Client: What is the target, and where does the binder sit?

Consultant: It is ARR6, a two-component response regulator from Arabidopsis thaliana. The binder, a nanobody, is modelled against helices and a strand that mix acidic and hydrophobic side chains. Every structure and outcome here is computed, not measured.

Client: The target sequence is: MAEVMLPRKMEILNHSSKFGSPDPLHVLAVDDSHVDRKFIERLLRVSSCKVTVVDSATRALQYLGLDVEEKSVGFEDLKVNLIMTDYSMPGMTGYELLKKIKESSAFREVPVVIMSSENILPRIDRCLEEGAEDFLLKPVKLSDVKRLRDSLMKVEDLSFTKSIQKRELETENVYPVHSQLKRAKI

The starting nanobody is: QVQLVESGGGLVQPGGSLRLSCAASGFSISWGGMTWVRQAPGKGPEWIAVIVSDIPIPRTDSTKGRFTISRDNAKNTLYLQMTSLKPEDTALYYCAKGAGPRSPLGYRGPGTQVTVSS

Consultant: Numbering runs sequentially along each chain, without an antibody scheme. Each candidate is built on, and compared with, the best design so far, called the template.

Client: Does R59Y+K97R make the association less stable?

Consultant: Yes, far less stable in the prediction. In the template, Arg59 in CDR2 and Lys97 in CDR3 form salt bridges with target Asp125 and Glu133, respectively. Tyrosine removes one charge and arginine reshapes the other, but the candidate cannot be placed reliably, and either edit could be responsible.

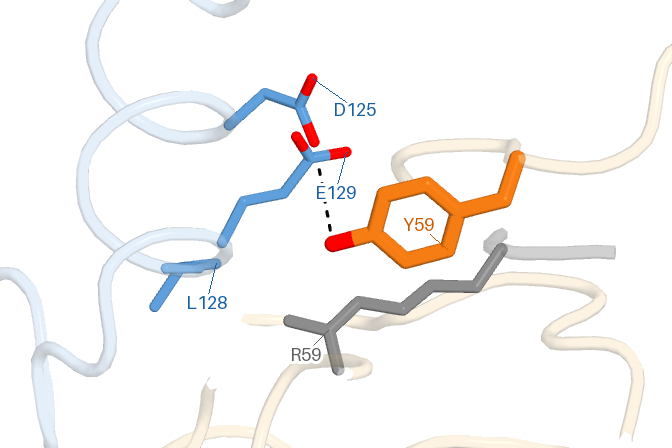
R59Y near target Asp125, Leu128 and Glu129, with the old side chain gray, the new one orange and target residues blue. Dashes in these pictures mark polar contacts in a single prediction; the description keeps to bonds found in a majority of the models.

Client: Is the W31F variant a poorer binder than the template?

Consultant: No, it is predicted to be about equivalent, so the template stays. Both CDR1 rings rest against target Val113, Asp134, Leu148 and Ser151, suggesting that either suits this partly hydrophobic patch.

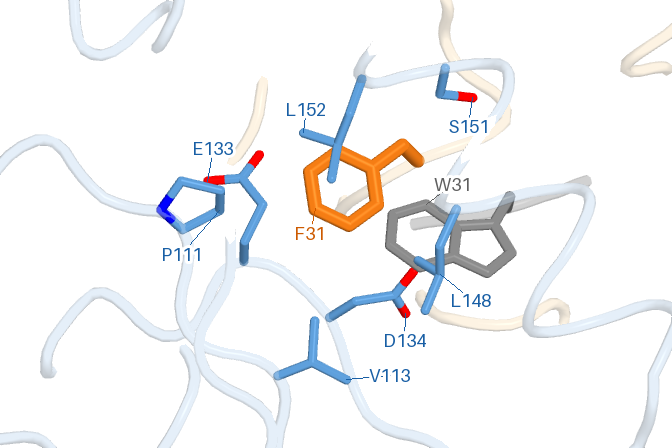
W31F among target Val113, Asp134, Leu148 and Ser151.

Client: Could you tell me whether P101R+R102K+S103T improves affinity?

Consultant: Yes, predicted affinity improves, and this becomes the template. In CDR3, Pro101 only grazes target Glu129, whereas Arg101 gives it a salt bridge and a backbone hydrogen bond. Binder Lys102 keeps the bridge to target Glu130, while Thr103 loses serine's hydrogen bond to target Glu133. The added charge pair plausibly helps, though the edits come together and the pose moves.

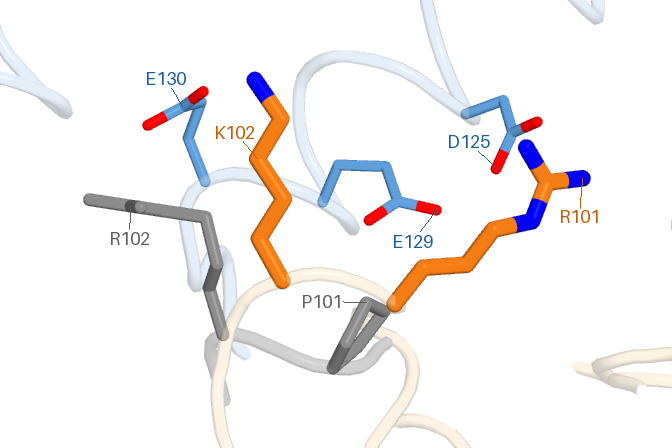
R102K and P101R near target Asp125, Glu129 and Glu130.

Client: Suppose P58N+P104G were present. Would the binder be poorer?

Consultant: No, slightly better by prediction, and both edits carry forward. Neither position, in CDR2 and CDR3 respectively, holds a lasting target contact before or after. Removing prolines may let the loops settle differently, but contacts do not explain the gain.

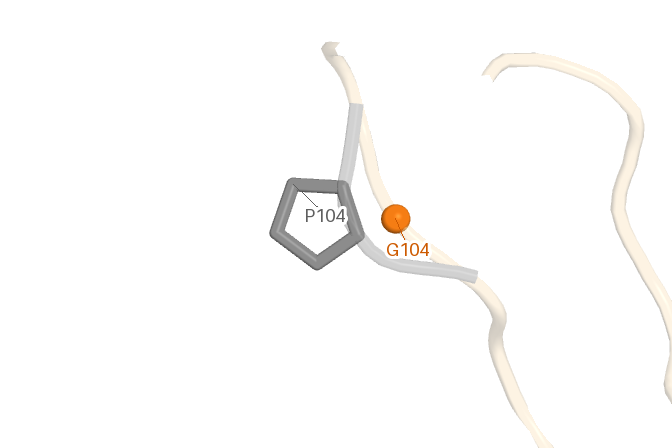
P104G, with no target residue close enough to draw.

Client: Can I order I57Y without worrying about losing binding?

Consultant: No, predicted binding drops sharply, with no dependable pose. Ile57 in CDR2 lies against target Ile124 and Asp125 on a helix. A larger, polar-tipped ring probably fits that space badly, so isoleucine stays.

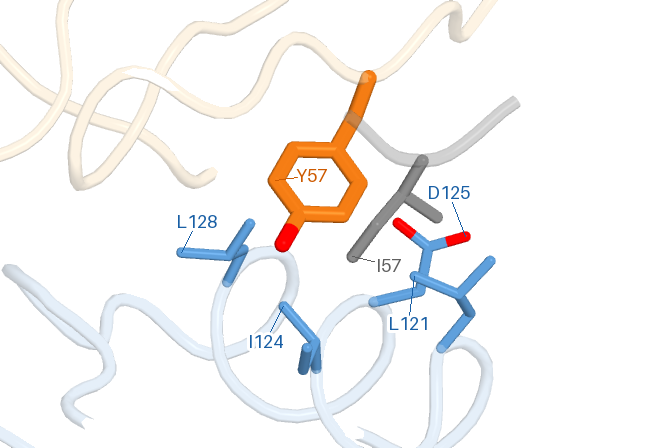
I57Y beside target Ile124, Asp125 and Leu128.

Client: Does V52R+R59N+R101I destabilize the association?

Consultant: Yes, severely in the model, which finds no convincing placement. Val52 in CDR2 normally touches target Leu128 and Asp134, while binder Arg59 and Arg101 pair with the acidic helix. The candidate puts charge into a packing position and removes two salt-bridging side chains, so the cause is unresolved.

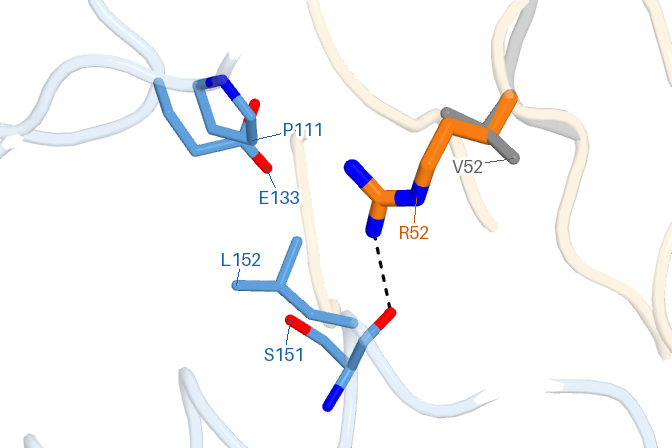
V52R with target Pro111, Glu133, Ser151 and Leu152, the old binder overlaid on the new pose.

Client: Is V52R alone a poorer binder than the template?

Consultant: Yes, it is predicted to be far poorer, again without a reliable pose. This edit is enough by itself. Despite the nearby acids, the space beside target Leu128 seems to need something compact and nonpolar like valine.

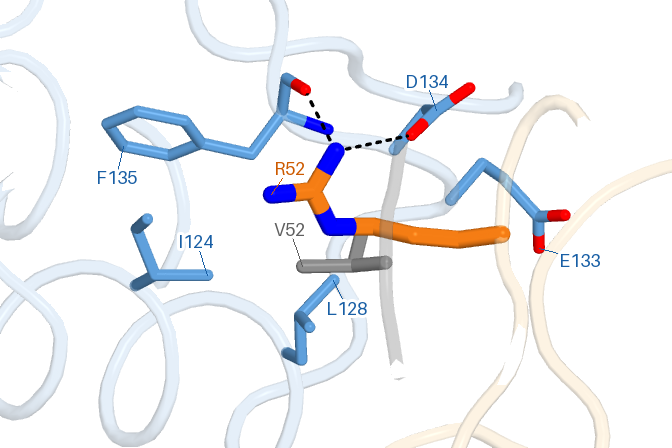
V52R near target Leu128, Asp134 and Phe135.

Client: Would W31F+D54E improve affinity?

Consultant: Yes, computed affinity rises slightly, making this the template. Phe31 gives up tryptophan's hydrogen bond to target Glu133 but gains contact with target Val113, Asp134 and Leu152. Position 54 in CDR2 has no stable contact either way. Since W31F alone is neutral on the starting design, phenylalanine cannot take clear credit.

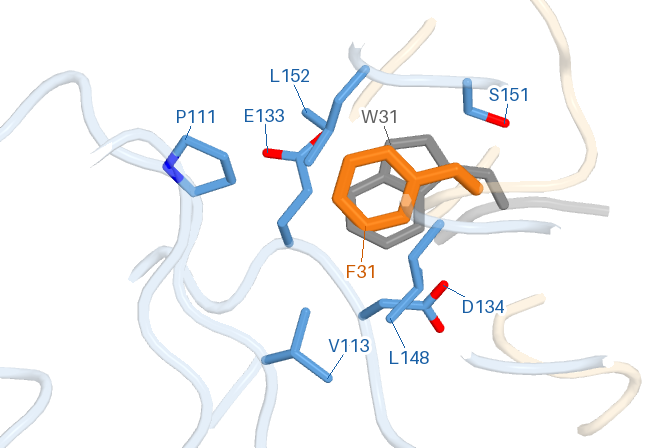
W31F among target Val113, Glu133, Leu148 and Leu152.

Client: With R101P+G106A present, would the binder be poorer?

Consultant: Yes, poorer in the prediction, so neither is kept. Proline loses Arg101's packing and backbone hydrogen bond with target Glu129, as might be expected of a residue lacking a backbone NH. Ala106 in CDR3 reaches target Leu158, apparently without compensating.

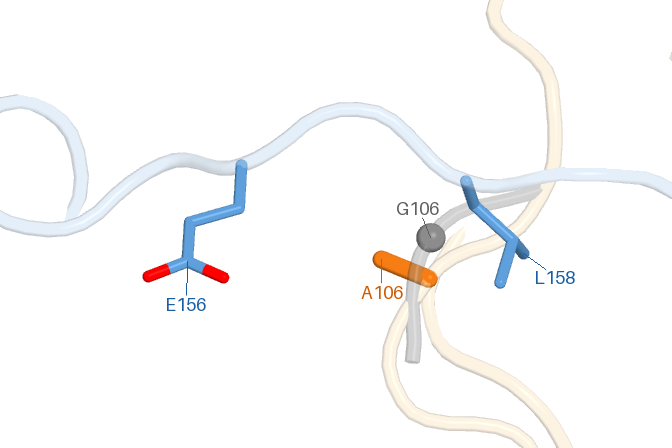
G106A near target Glu156 and Leu158.

Client: Can I order G106K without losing binding?

Consultant: Yes, binding is expected to improve, and Lys106 joins the template. Glycine only brushes target Val177, and lysine finds no steady partner as the pose shifts. Positive charge may suit the acidic site, but no direct contact accounts for the gain.

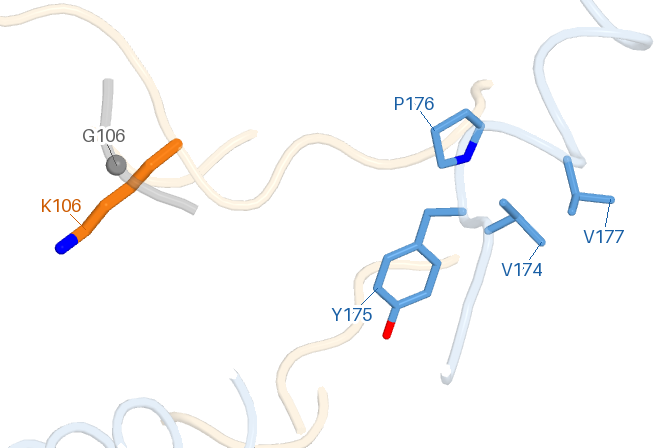
G106K near target Val174, Tyr175, Pro176 and Val177.

Client: Does R59Y+A99F make the complex less stable?

Consultant: Yes, modelled stability falls, and the template stays. Tyr59 hydrogen-bonds to target Asp125 but forfeits arginine's salt bridges to it and Glu129. In CDR3, Phe99 keeps alanine's contact with target Leu128 and adds Glu133. Binder Gly33 and Ser53 lose their hydrogen bonds to the target backbone, so the added bulk may also disturb the fit.

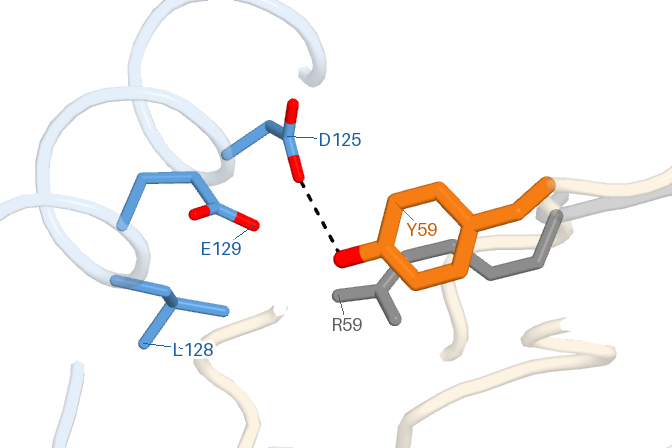
R59Y beside target Asp125, Leu128 and Glu129.

Client: Is the N58Q variant a poorer binder?

Consultant: No, it is predicted to be about equal, and Asn58 stays. Neither amide engages the target steadily, which fits the lack of effect.

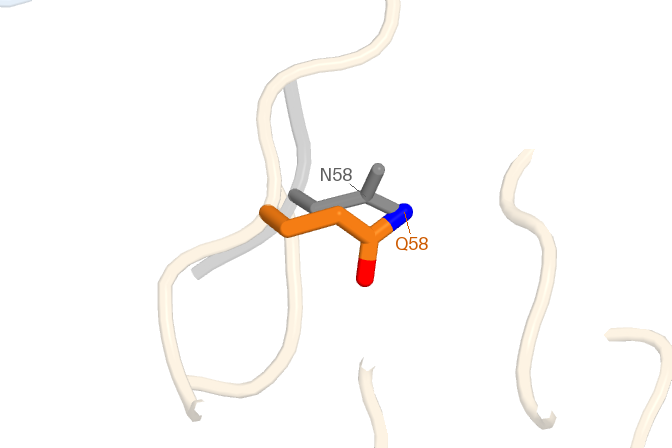
N58Q, with no target residue near enough to show.

Client: Can you tell me whether S28E+F31T+A99K improves affinity?

Consultant: No, predicted affinity falls steeply, and no trustworthy pose emerges. Ser28 in CDR1 only skims the target, but Phe31 covers the patch around target Leu148, and Ala99 meets target Leu128. Losing the ring or putting charge against leucine could each hurt; the effects cannot be separated.

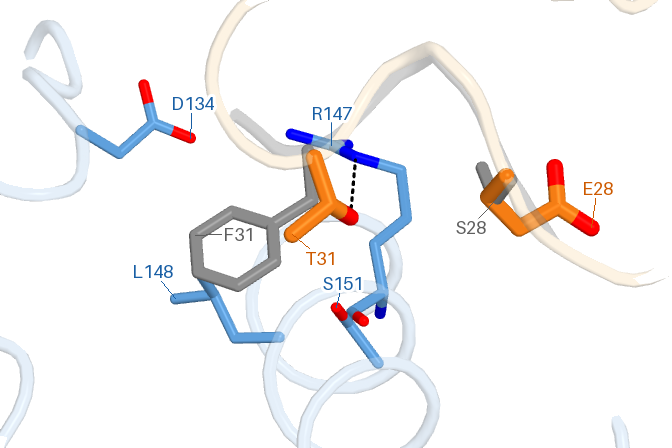
F31T and S28E near target Asp134, Arg147, Leu148 and Ser151.

Client: Suppose F31W were present. Would binding suffer?

Consultant: No, it is predicted to be about as good, so Phe31 stays. Tryptophan adds a hydrogen bond to target Ser151, while binder Gly33 loses its backbone bond to target Glu133, perhaps an even trade.

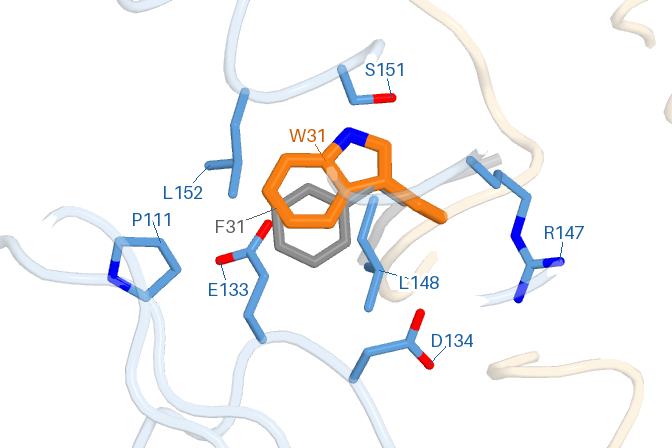
F31W among target Glu133, Arg147, Leu148 and Ser151.

Client: Is G100R safe to order?

Consultant: Yes, predicted binding improves, and it becomes the template. Gly100 in CDR3 hardly reaches the helix. Arginine lies along target Glu129, Glu130 and Gly131 and hydrogen-bonds to the backbone of Glu129. Covering this acidic helix end seems to outweigh binder Ser53's lost bond to target Phe135.

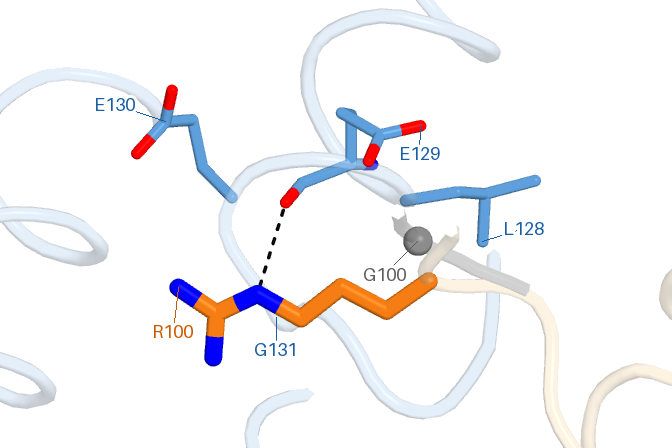
G100R beside target Leu128, Glu129, Glu130 and Gly131.

Client: Does S30Q+G32H+I55K weaken the association?

Consultant: Yes, greatly in the prediction, leaving the pose uncertain. In the template's CDR1, Ser30 touches target Arg147, and Gly32 bonds through its backbone to target Asp134. Ile55 in CDR2 contacts target Ile124 and Leu137. Crowding the glycine site or charging that hydrophobic contact are plausible causes, but neither is isolated.

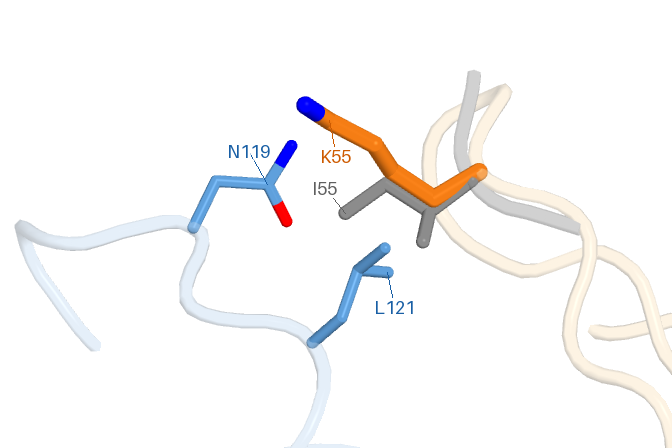
I55K near target Asn119 and Leu121, the old binder overlaid on the new pose.

Client: Is F31R+R59H+R100N poorer than the template?

Consultant: No, it is computed to be about equivalent, and is not adopted. Arg31 leaves phenylalanine's patch for a salt bridge with target Asp144, though close to the like-charged Lys141. His59 loses arginine's bridges, while Asn100 hydrogen-bonds to target Gly131 and Glu133. New polar contacts in a shifted pose may offset the losses.

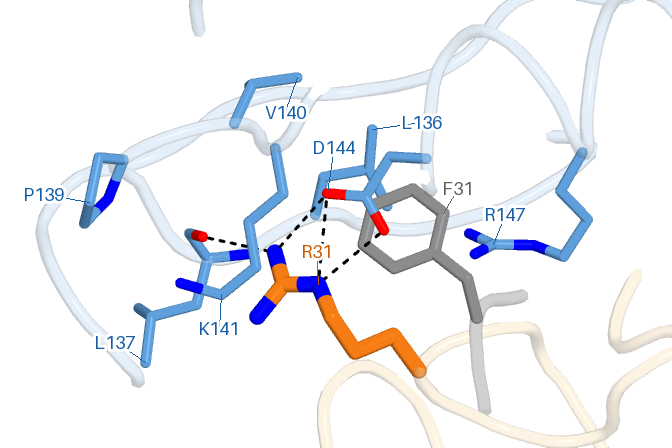
F31R near target Leu137, Lys141 and Asp144.

Client: Would F31W+R101P raise affinity?

Consultant: No, predicted affinity drops a long way. Trp31 still covers target Leu148, but Pro101 loses the salt bridges to target Asp125 and Glu129, plus the backbone bond. Binder Ile55 and Ile57 also lose packing. F31W alone is neutral on an earlier template, which points toward proline as the cause.

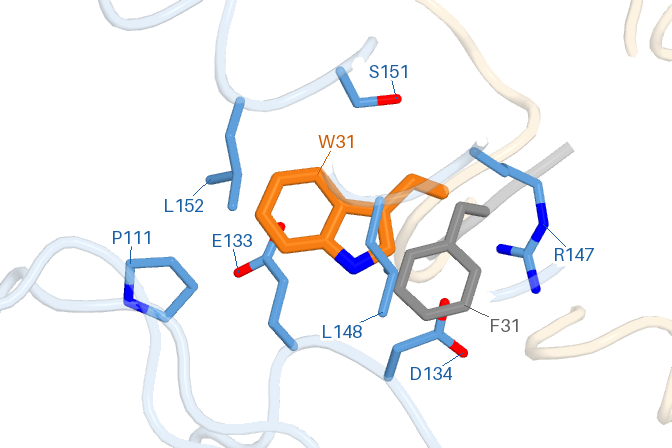
F31W among target Pro111, Asp134, Leu148 and Leu152.

Client: Suppose I57L+A99L were present. Would the binder be poorer?

Consultant: Yes, far poorer by prediction, with no credible placement. Binder Ile57 and Ala99 meet the same target helix, at Ile124 and Asp125 and at Leu128, respectively. Both edits remain hydrophobic, so branching or size probably matters at one or both sites.

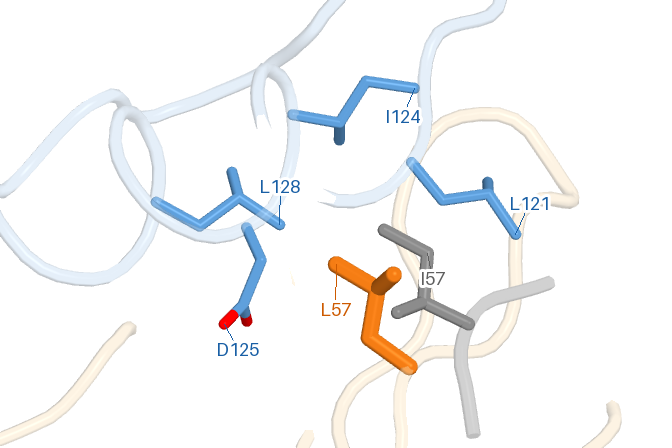
I57L beside target Ile124, Asp125 and Leu128.

Client: Which design comes out best overall?

Consultant: The template carrying W31F+D54E+P58N+G100R+P101R+R102K+S103T+P104G+G106K. It is predicted to bind far better than the start, with a confidently modelled interface.

Its sequence is: QVQLVESGGGLVQPGGSLRLSCAASGFSISFGGMTWVRQAPGKGPEWIAVIVSEIPINRTDSTKGRFTISRDNAKNTLYLQMTSLKPEDTALYYCAKGARRKTGLKYRGPGTQVTVSS

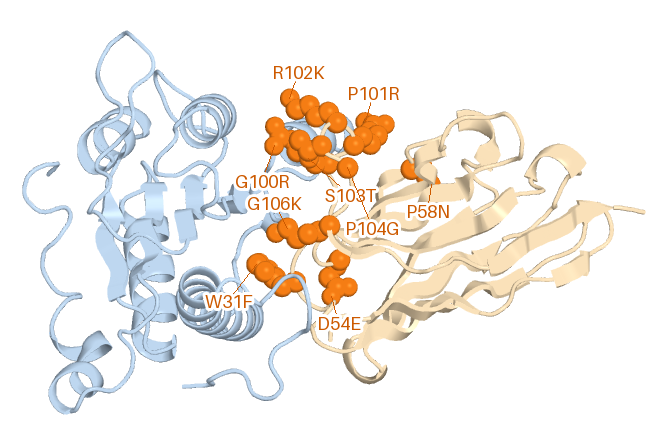
The final complex, with the target pale blue, the binder pale orange and side chains that differ from the start as orange spheres.

Client: What does this target want from a binder?

Consultant: The predictions favor positive side chains facing target Asp125, Glu129, Glu130 and Glu133, supplied by binder Arg59, Lys97, Arg100, Arg101 and Lys102. Binder Lys106 helps without a fixed partner. Around target Ile124, Leu128 and Leu137, they favor closely fitting nonpolar residues: binder Val52, Ile55, Ile57 and Ala99. Binder Gly32 and Gly33 provide backbone hydrogen bonds, and position 31 takes phenylalanine or tryptophan, although one combination with arginine there and histidine at 59 does about as well.

On the binder, the predictions argue most directly against arginine at 52 and tyrosine at 57. Combined edits also caution against proline at 101, tyrosine at 59 and larger residues at 99. They favor adding charge along the acidic surface while preserving the size and shape of the hydrophobic contacts beside it.